# A nanobody against a plasmid stabilization protein

A tryptophan on a strand near the N terminus is the most distinctive residue of this site, lying beside helices that present isoleucines, a tyrosine and a histidine. The target was a plasmid stabilization protein from an unclassified Algoriphagus, possibly one domain of it, and the binder was a 112-residue nanobody. All structures and outcomes here came from computational prediction rather than measurement.

Target sequence: MKVIWSKKAISDYHSIIDYLIMNWSESSAEKFIDQVLVKIHLIKTHPEAFEKTNFKKVSKMVITKQITLFFRVSKSRVYLFRFWNNYQNPEKLSL

Starting nanobody: EVQLVESGGGLVQAGGSLRLSCVASGIDISDAMLAWYRQPPGNERDWVATIIDDSTYYADSVKGRFTVSRDNAKNTLYLQMNSLEPEDTATYYCWDPLSFIWGQGTLVTVSS

In silico complex, binder last:
């Protein structure tokens, strides 16, 4: 099952890594990267097991306490839309 | 064992161009997400560009001036840097998030 990253998802991913390196440590960024890998694997093996959202055909999964991944599984592909900081204003979320 | 080795850095005048290379061993780059980061002197490491499959992504500060590419036969990632500005002065690193491996870096100095 192939994983497809949106432009926003790539930007979010690197912004989170930069934030963690600058404000915490490289070890913290490594843990985030590890969690993303683990959670994408869970999506590939259990594609229907995750909470659906109000956005049509979009599911979500917690990566860390602060970060939620928004994604869709379609035609044997996993589409990653956003890595969202849970403490941000939810009205700024666009998929 | 994964290794990433950057090269191609040097001194260049503003407005000039430079091409960086990152030779990988121990991984097949054709299937990997690979990124370029840079660390300006005395500052934090910043994301520059990412390549995944056939798709490329850029930080706003370099969009339109930098191009990331790869040559799968040589297992090599490239960063073509055009219209260089003094603000582009940094040590440039290639990075494999999946193996958590950074290269040793290559210094780019842009003089005015």
């Amino acid at each position: 099952m192939k994983v497809i990253w949106s432009k926003k998802a790539i930007s979010d991913y690197h912004s989170i890594i930069d934030y963690l390196i600058m404000n915490w440590s490289e070890s913290s960024a490594e843990k985030f990267i590890d969690q993303v890998l683990v959670k994408i694997h869970l999506i590939k093996t259990h594609p229907e097991a995750f909470e659906k959202t109000n956005f049509k055909k979009v599911s979500k999964m917690v990566i860390t306490k602060q970060i939620t991944l928004f994604f869709r599984v379609s035609k044997s592909r996993v589409y990653l839309f956003r890595f969202w900081n849970n403490y941000q204003n939810p009205e700024k979320l666009s998929l | 064992e994964v290794q990433l080795v950057e090269s191609g850095g040097g001194l260049v005048q503003a407005g000039g161009s430079l091409r960086l290379s990152c030779v990988a061993s121990g991984i097949d780059i054709s299937d990997a997400m690979l990124a370029w980061y840079r660390q300006p002197p005395g500052n934090e490491r910043d994301w520059v560009a990412t390549i995944i499959d056939d798709s490329t992504y850029y930080a706003d500060s370099v969009k339109g001036r930098f191009t990331v590419s790869r040559d799968n036969a040589k297992n090599t990632l490239y960063l073509q840097m055009n219209s260089l500005e003094p603000e582009d002065t940094a040590t440039y690193y290639c990075w494999d998030p999946l193996s958590f491996i950074w290269g040793q870096g290559t210094l780019v100095t842009v003089s005015s």

Numbering runs sequentially along each chain, not by an antibody scheme. In the starting model, the binder's CDR1 and CDR2 lay near the target's W5, its framework met the target's H14, and its CDR3 reached the target's I17 and I33. Each round changed the parent, meaning the best design up to that point.

## The hydrophobic patch and its histidine

Round 1 made the CDR3 change F100V, and the predicted takeaway was that binding deteriorated. The binder's phenylalanine had rested against the target's E30 and I33, whereas the valine variant could not be placed with confidence. Valine is also nonpolar, but was probably too short to cover that helical surface.

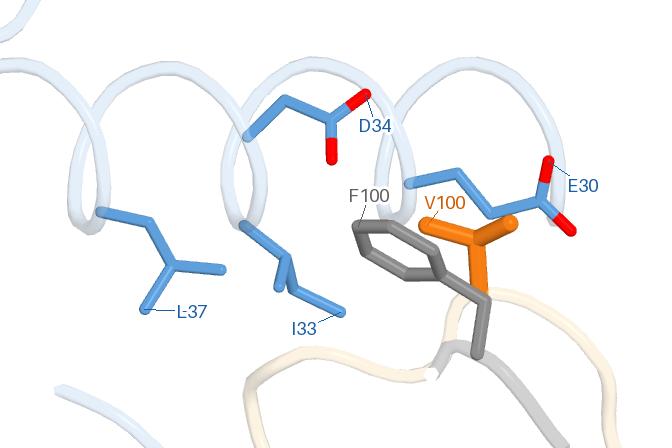
F100V beside the target's E30, I33, D34 and L37, with the old side chain gray, the new one orange and target residues blue. Each close-up shows one of several predicted models, with close polar atoms joined by dashes; a bond that most other predictions lack is treated as absent in the text.

In round 2, the M33N form was predicted to perform worse than the parent. This CDR1 methionine had lain against the target's W5 and Y13, and with asparagine no reliable pose emerged. A flexible, sulfur-containing chain suits aromatic rings, and a short polar amide was probably a poor substitute.

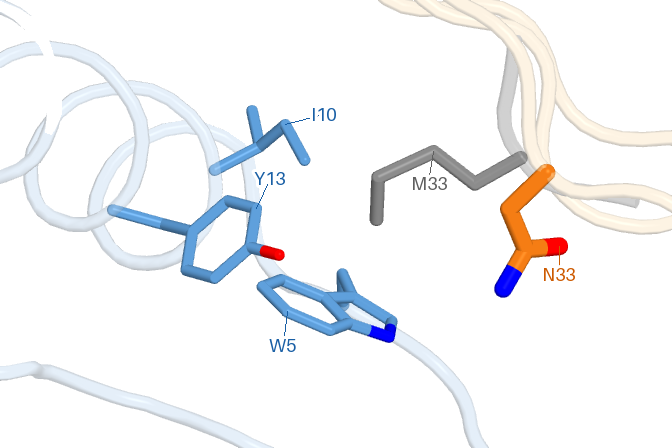
M33N with the target's W5, I10 and Y13.

Round 3 tried T50W in CDR2, which the model said weakened the interface. Threonine had both touched the target's I10 and hydrogen-bonded to its H14. The variant's placement was uncertain, but tryptophan lacks the hydroxyl and may have been too bulky here.

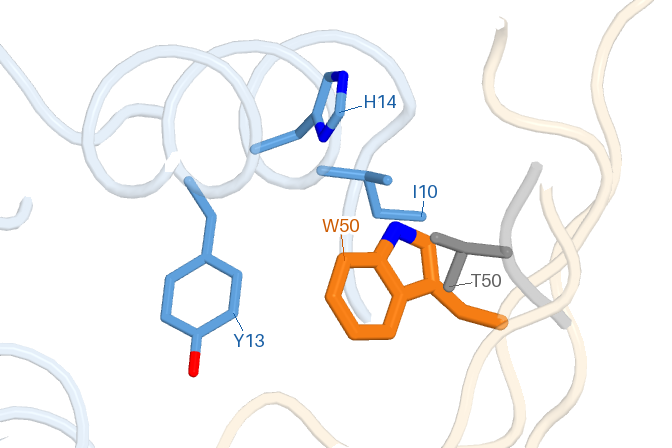
T50W near the target's I10, Y13 and H14.

When round 4 introduced W95Q into CDR3, predicted binding was weakened. The tryptophan had covered the target's I17 and I33, and the glutamine variant found no trustworthy pose. A polar amide plausibly suited those isoleucines poorly.

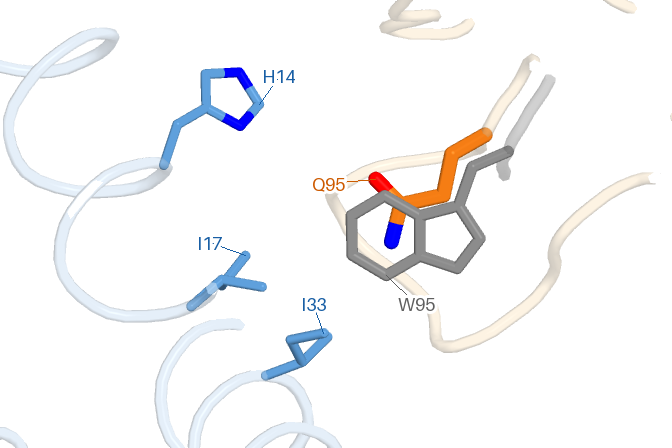
W95Q with the target's H14, I17 and I33.

What P97L produced in round 5 was tighter predicted binding. The CDR3 proline had grazed the target's Y13 and I33, and leucine only grazed H14 and I33. Elsewhere, the binder's D60 gained a salt bridge to the target's K7, while its T50 and I52 lost contact with I10 and its Y57 with K7. Replacing rigid proline may have let the binder settle differently, since the local contacts explained little. P97L was carried forward.

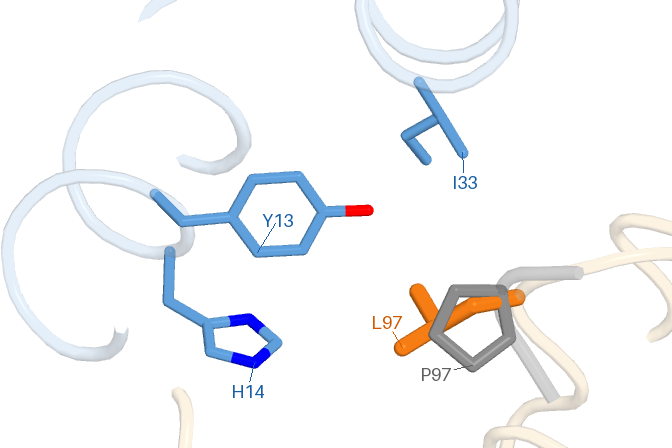
P97L near the target's Y13, H14 and I33.

## CDR2 and the rim of CDR3

The Y57V/Y58R mutant of round 6 was expected to bind far less avidly than the parent. In CDR2, Y57 had hydrogen-bonded to the backbone of the target's W5 and leaned on W5 and I10, while Y58 had no lasting contact. The variant lacked a dependable pose. Branched valine might have fitted badly, or arginine might have been unwelcome near the target's K7, but the two effects could not be separated.

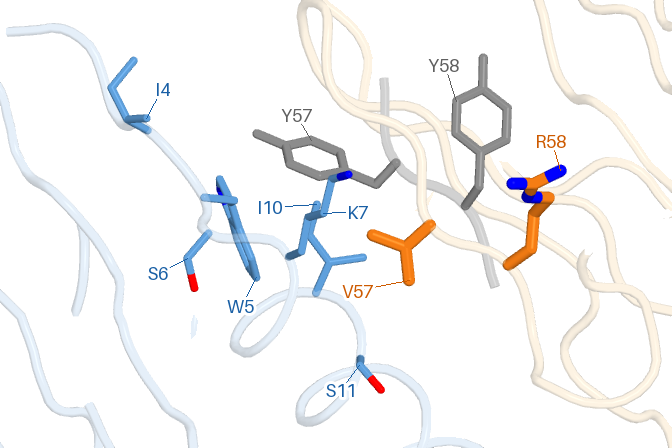
Y57V/Y58R with the target's I4, W5, S6, K7, I10 and S11.

For round 7's S55T/L98K, the takeaway was that predicted binding improved. Neither serine nor threonine at CDR2 position 55 held a steady contact. In CDR3, leucine had sat against the target's L37, which lysine only brushed. These contacts did not explain the gain, and neither change could be credited alone. Both entered the parent.

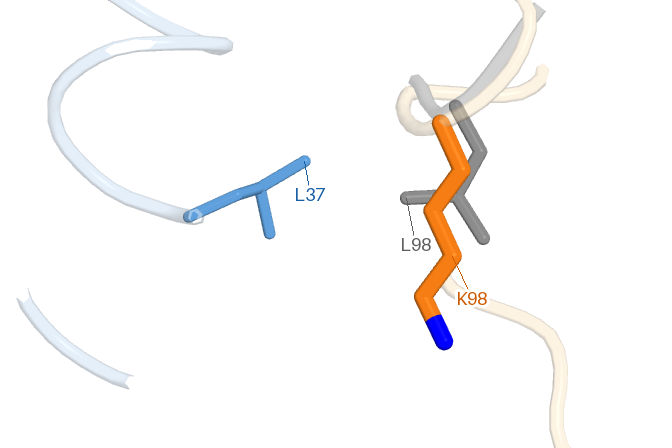
L98K beside the target's L37.

In round 8, the D53I form performed far worse than the parent in the prediction. The CDR2 aspartate had made only glancing contact with the target's K2, yet the isoleucine variant had no convincing pose. Aspartate may have shaped the loop or offered a well-placed negative charge near that lysine.

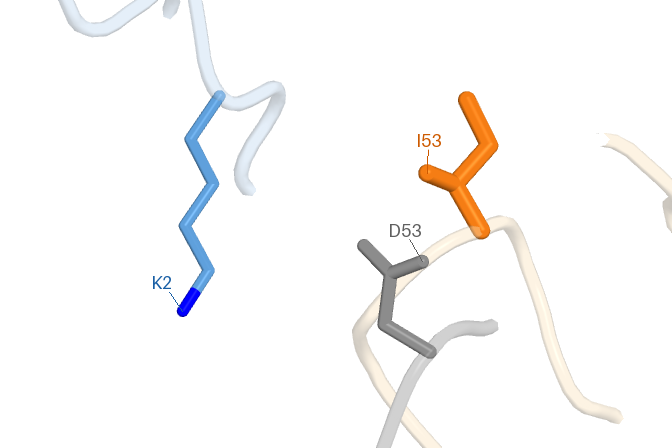
D53I next to the target's K2.

Round 9 combined D53E/F100L, and the model indicated a greatly weakened interface. The binder's D53 had skimmed the target's K2, and its F100 had lain along E30, I33 and D34. The variant could not be reliably positioned. Keeping the charge at one position and the nonpolar character at the other was not enough, which suggested that shape mattered at one or both.

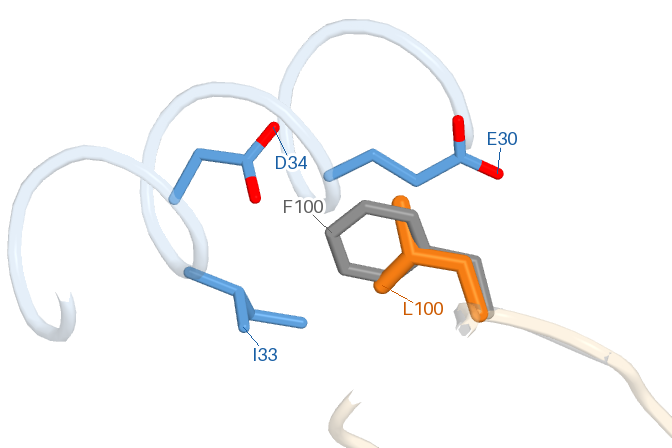
F100L with the target's E30, I33 and D34, the variant laid onto the earlier design's pose.

## Around the target's tryptophan

With M33Y introduced in round 10, predicted binding was sharply weakened. The binder's methionine had nestled against the target's W5 and Y13, but tyrosine met L37 instead. The rigid ring apparently could not occupy the same space. Together with M33N, this suggested a need for a flexible, nonpolar side chain of moderate size.

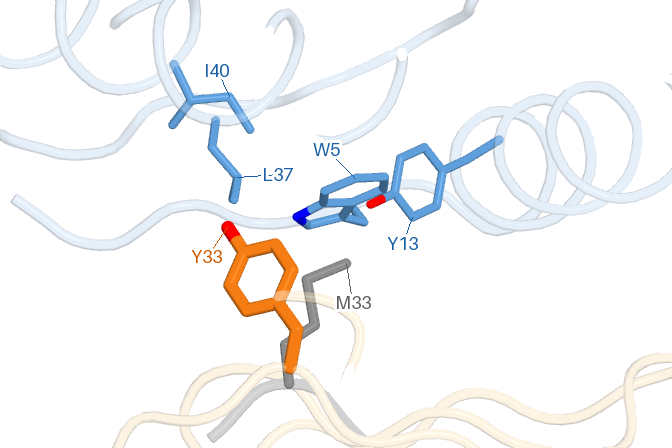
M33Y among the target's W5, Y13, L37 and I40.

In round 11, Y57A produced much tighter predicted binding. The binder's tyrosine had touched the target's W5 and I10 and hydrogen-bonded to the W5 backbone, whereas alanine kept only the I10 contact. In the framework, Y37 gained contact with the target's I17 and lost a hydrogen bond to D18, while W47 met S11 and formed a backbone hydrogen bond to D18. Removing the ring probably let the framework seat better against the helix, so a residue with several contacts may still have been in the way. Y57A was kept.

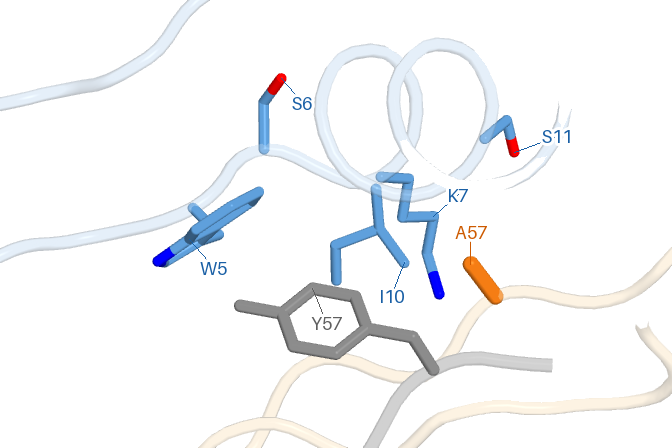
Y57A with the target's W5, S6, K7, I10 and S11.

Round 12's T55S/A57Y mutant was expected to bind much less avidly than the parent. The binder's T55 had by now come to rest on the target's K7 and I10, and serine held neither contact. Tyrosine regained its contacts with W5, but the binder's Y37, W47 and I52 came away from the target's I17, S11 and I10, respectively. Although the binder's E44 picked up the target's M22, the result fitted the idea that tyrosine hindered seating. Losing threonine's methyl group may also have contributed.

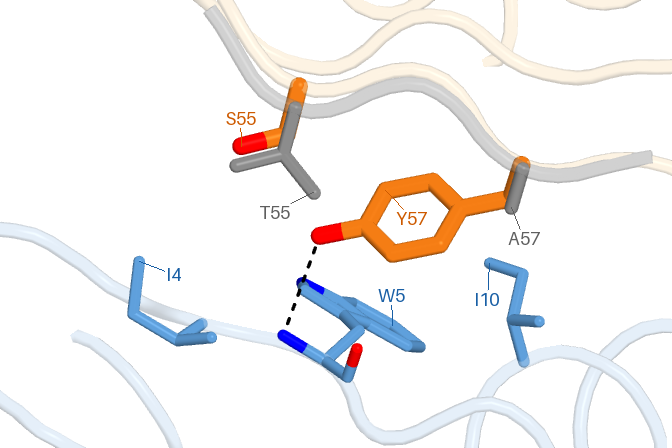
A57Y/T55S with the target's I4, W5 and I10, the old binder laid onto the new pose.

The takeaway for Y58E in round 13 was that predicted binding held steady. Tyrosine had lightly touched the target's S11, and glutamate lightly touched K7 and S11 without forming a salt bridge. The binder's T55 gained a hydrogen bond to the target's W5 backbone, while its T56 lost one to K7 and its L97 left H14. Position 58 seemed peripheral, and the parent was retained.

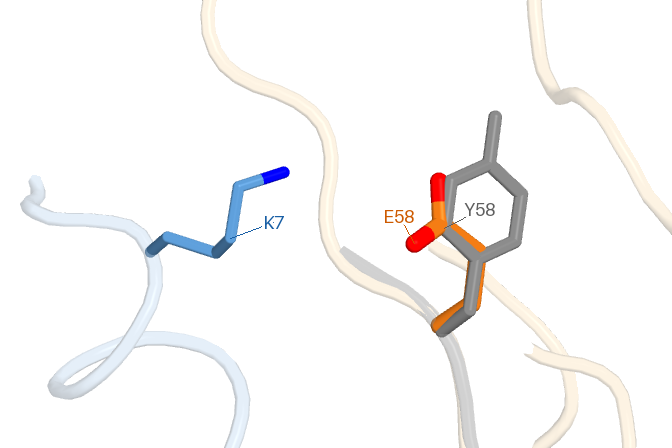
Y58E near the target's K7.

## Side chains facing the target's isoleucines

In round 14, the I52V/W95I form was predicted to perform on a par with the parent, which stayed in place. Valine preserved the CDR2 contacts with the target's W5 and I10, but isoleucine at 95 did not keep tryptophan's hold on I17 and I33. The binder's W47 gained contact with the target's I10, its E44 approached the like-charged E26, and its T56, L97 and F100 lost some interactions. Tryptophan was therefore not indispensable in this setting. The earlier cost of glutamine may have reflected its polarity or its different parent.

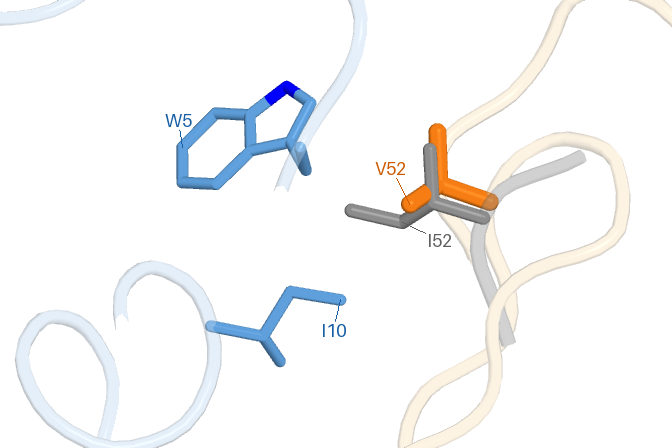
I52V with the target's W5 and I10.

For round 15, the model said I52L left the interface about as strong, and the parent again remained. Leucine kept isoleucine's contact with the target's W5 but not with I10, and the binder's T56 lost its hydrogen bond to K7. Position 52 appeared to accept several aliphatic shapes. That hydrogen bond had now disappeared in successive rounds without evident cost.

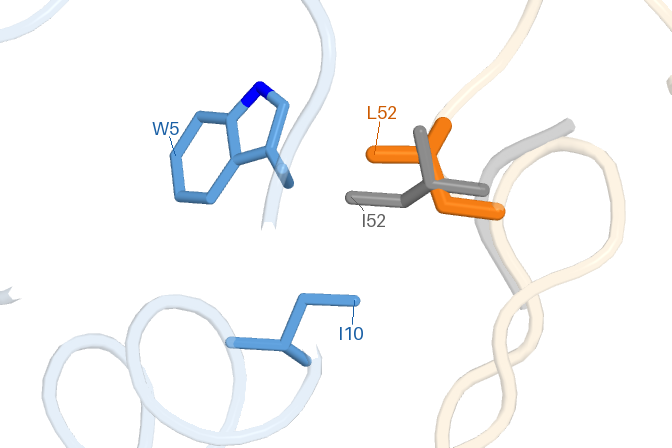
I52L beside the target's W5 and I10.

When round 16 introduced A57V/L97R, predicted binding was greatly weakened. Valine touched the target's K7 as well as the I10 that alanine had met, and arginine exchanged leucine's contacts with H14 and I33 for Y13. The binder's T50 gained packing against the target's H14, but its T56 lost both side-chain and backbone hydrogen bonding to K7, and its W102 no longer rested on E26. Valine may have crowded CDR2, or arginine may have brought charge into a largely nonpolar patch. Neither was tested alone.

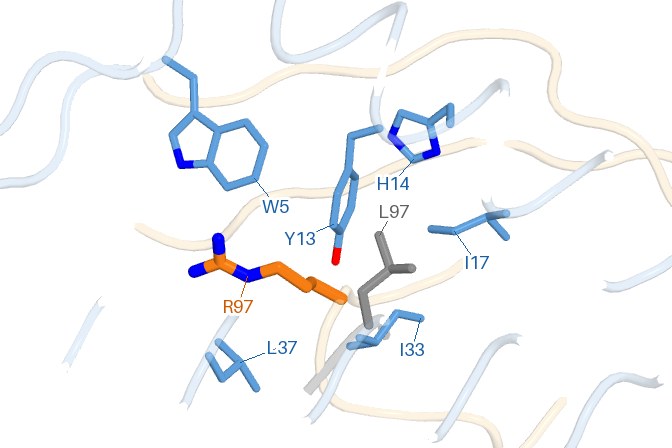
L97R among the target's W5, Y13, H14, I17, I33 and L37.

## The whole interface

The best design was that of round 11, carrying S55T/Y57A/P97L/L98K. Its modelled interface was confident, and its predicted binding was far better than at the start.

Final nanobody: EVQLVESGGGLVQAGGSLRLSCVASGIDISDAMLAWYRQPPGNERDWVATIIDDTTAYADSVKGRFTVSRDNAKNTLYLQMNSLEPEDTATYYCWDLKSFIWGQGTLVTVSS

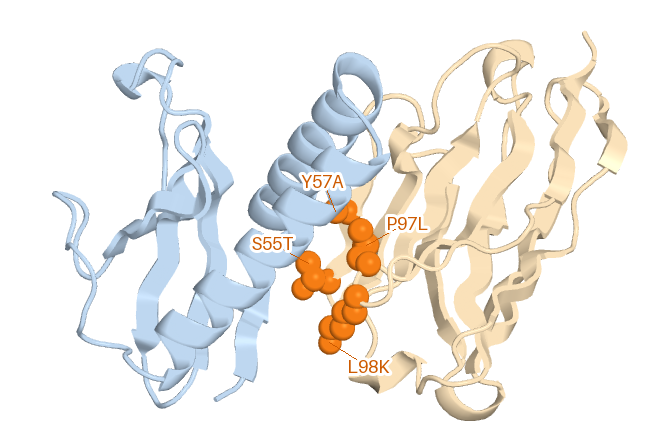
The final complex, with the target pale blue, the binder pale orange and side chains that differ from the start as orange spheres.

The predictions favored nonpolar cover for the target's aromatic residues and isoleucines. On the binder, that meant flexible M33 against W5 and Y13, an aliphatic residue at 52 against W5, L97 near H14 and I33, and the large ring of F100 along E30, I33 and D34. The binder's W95 covered I17 and I33, although isoleucine was tolerated there alongside I52V.

Polar contacts completed the modelled interface. The binder's T50 and Y37 hydrogen-bonded to the target's H14 and its W47 made a backbone hydrogen bond to D18, while its R45 and W102 engaged E26. Of these positions, only 50 was varied. In CDR2, the predictions favored keeping D53 and placing a small alanine at 57, with T55 resting on the target's K7 and I10.

They disfavored asparagine or tyrosine at binder position 33, tryptophan at 50, isoleucine at 53, tyrosine at 57, glutamine at 95 and valine at 100. Valine at 57, arginine at 58 or 97, glutamate at 53 and leucine at 100 also warrant caution, although each was tried only as part of a pair.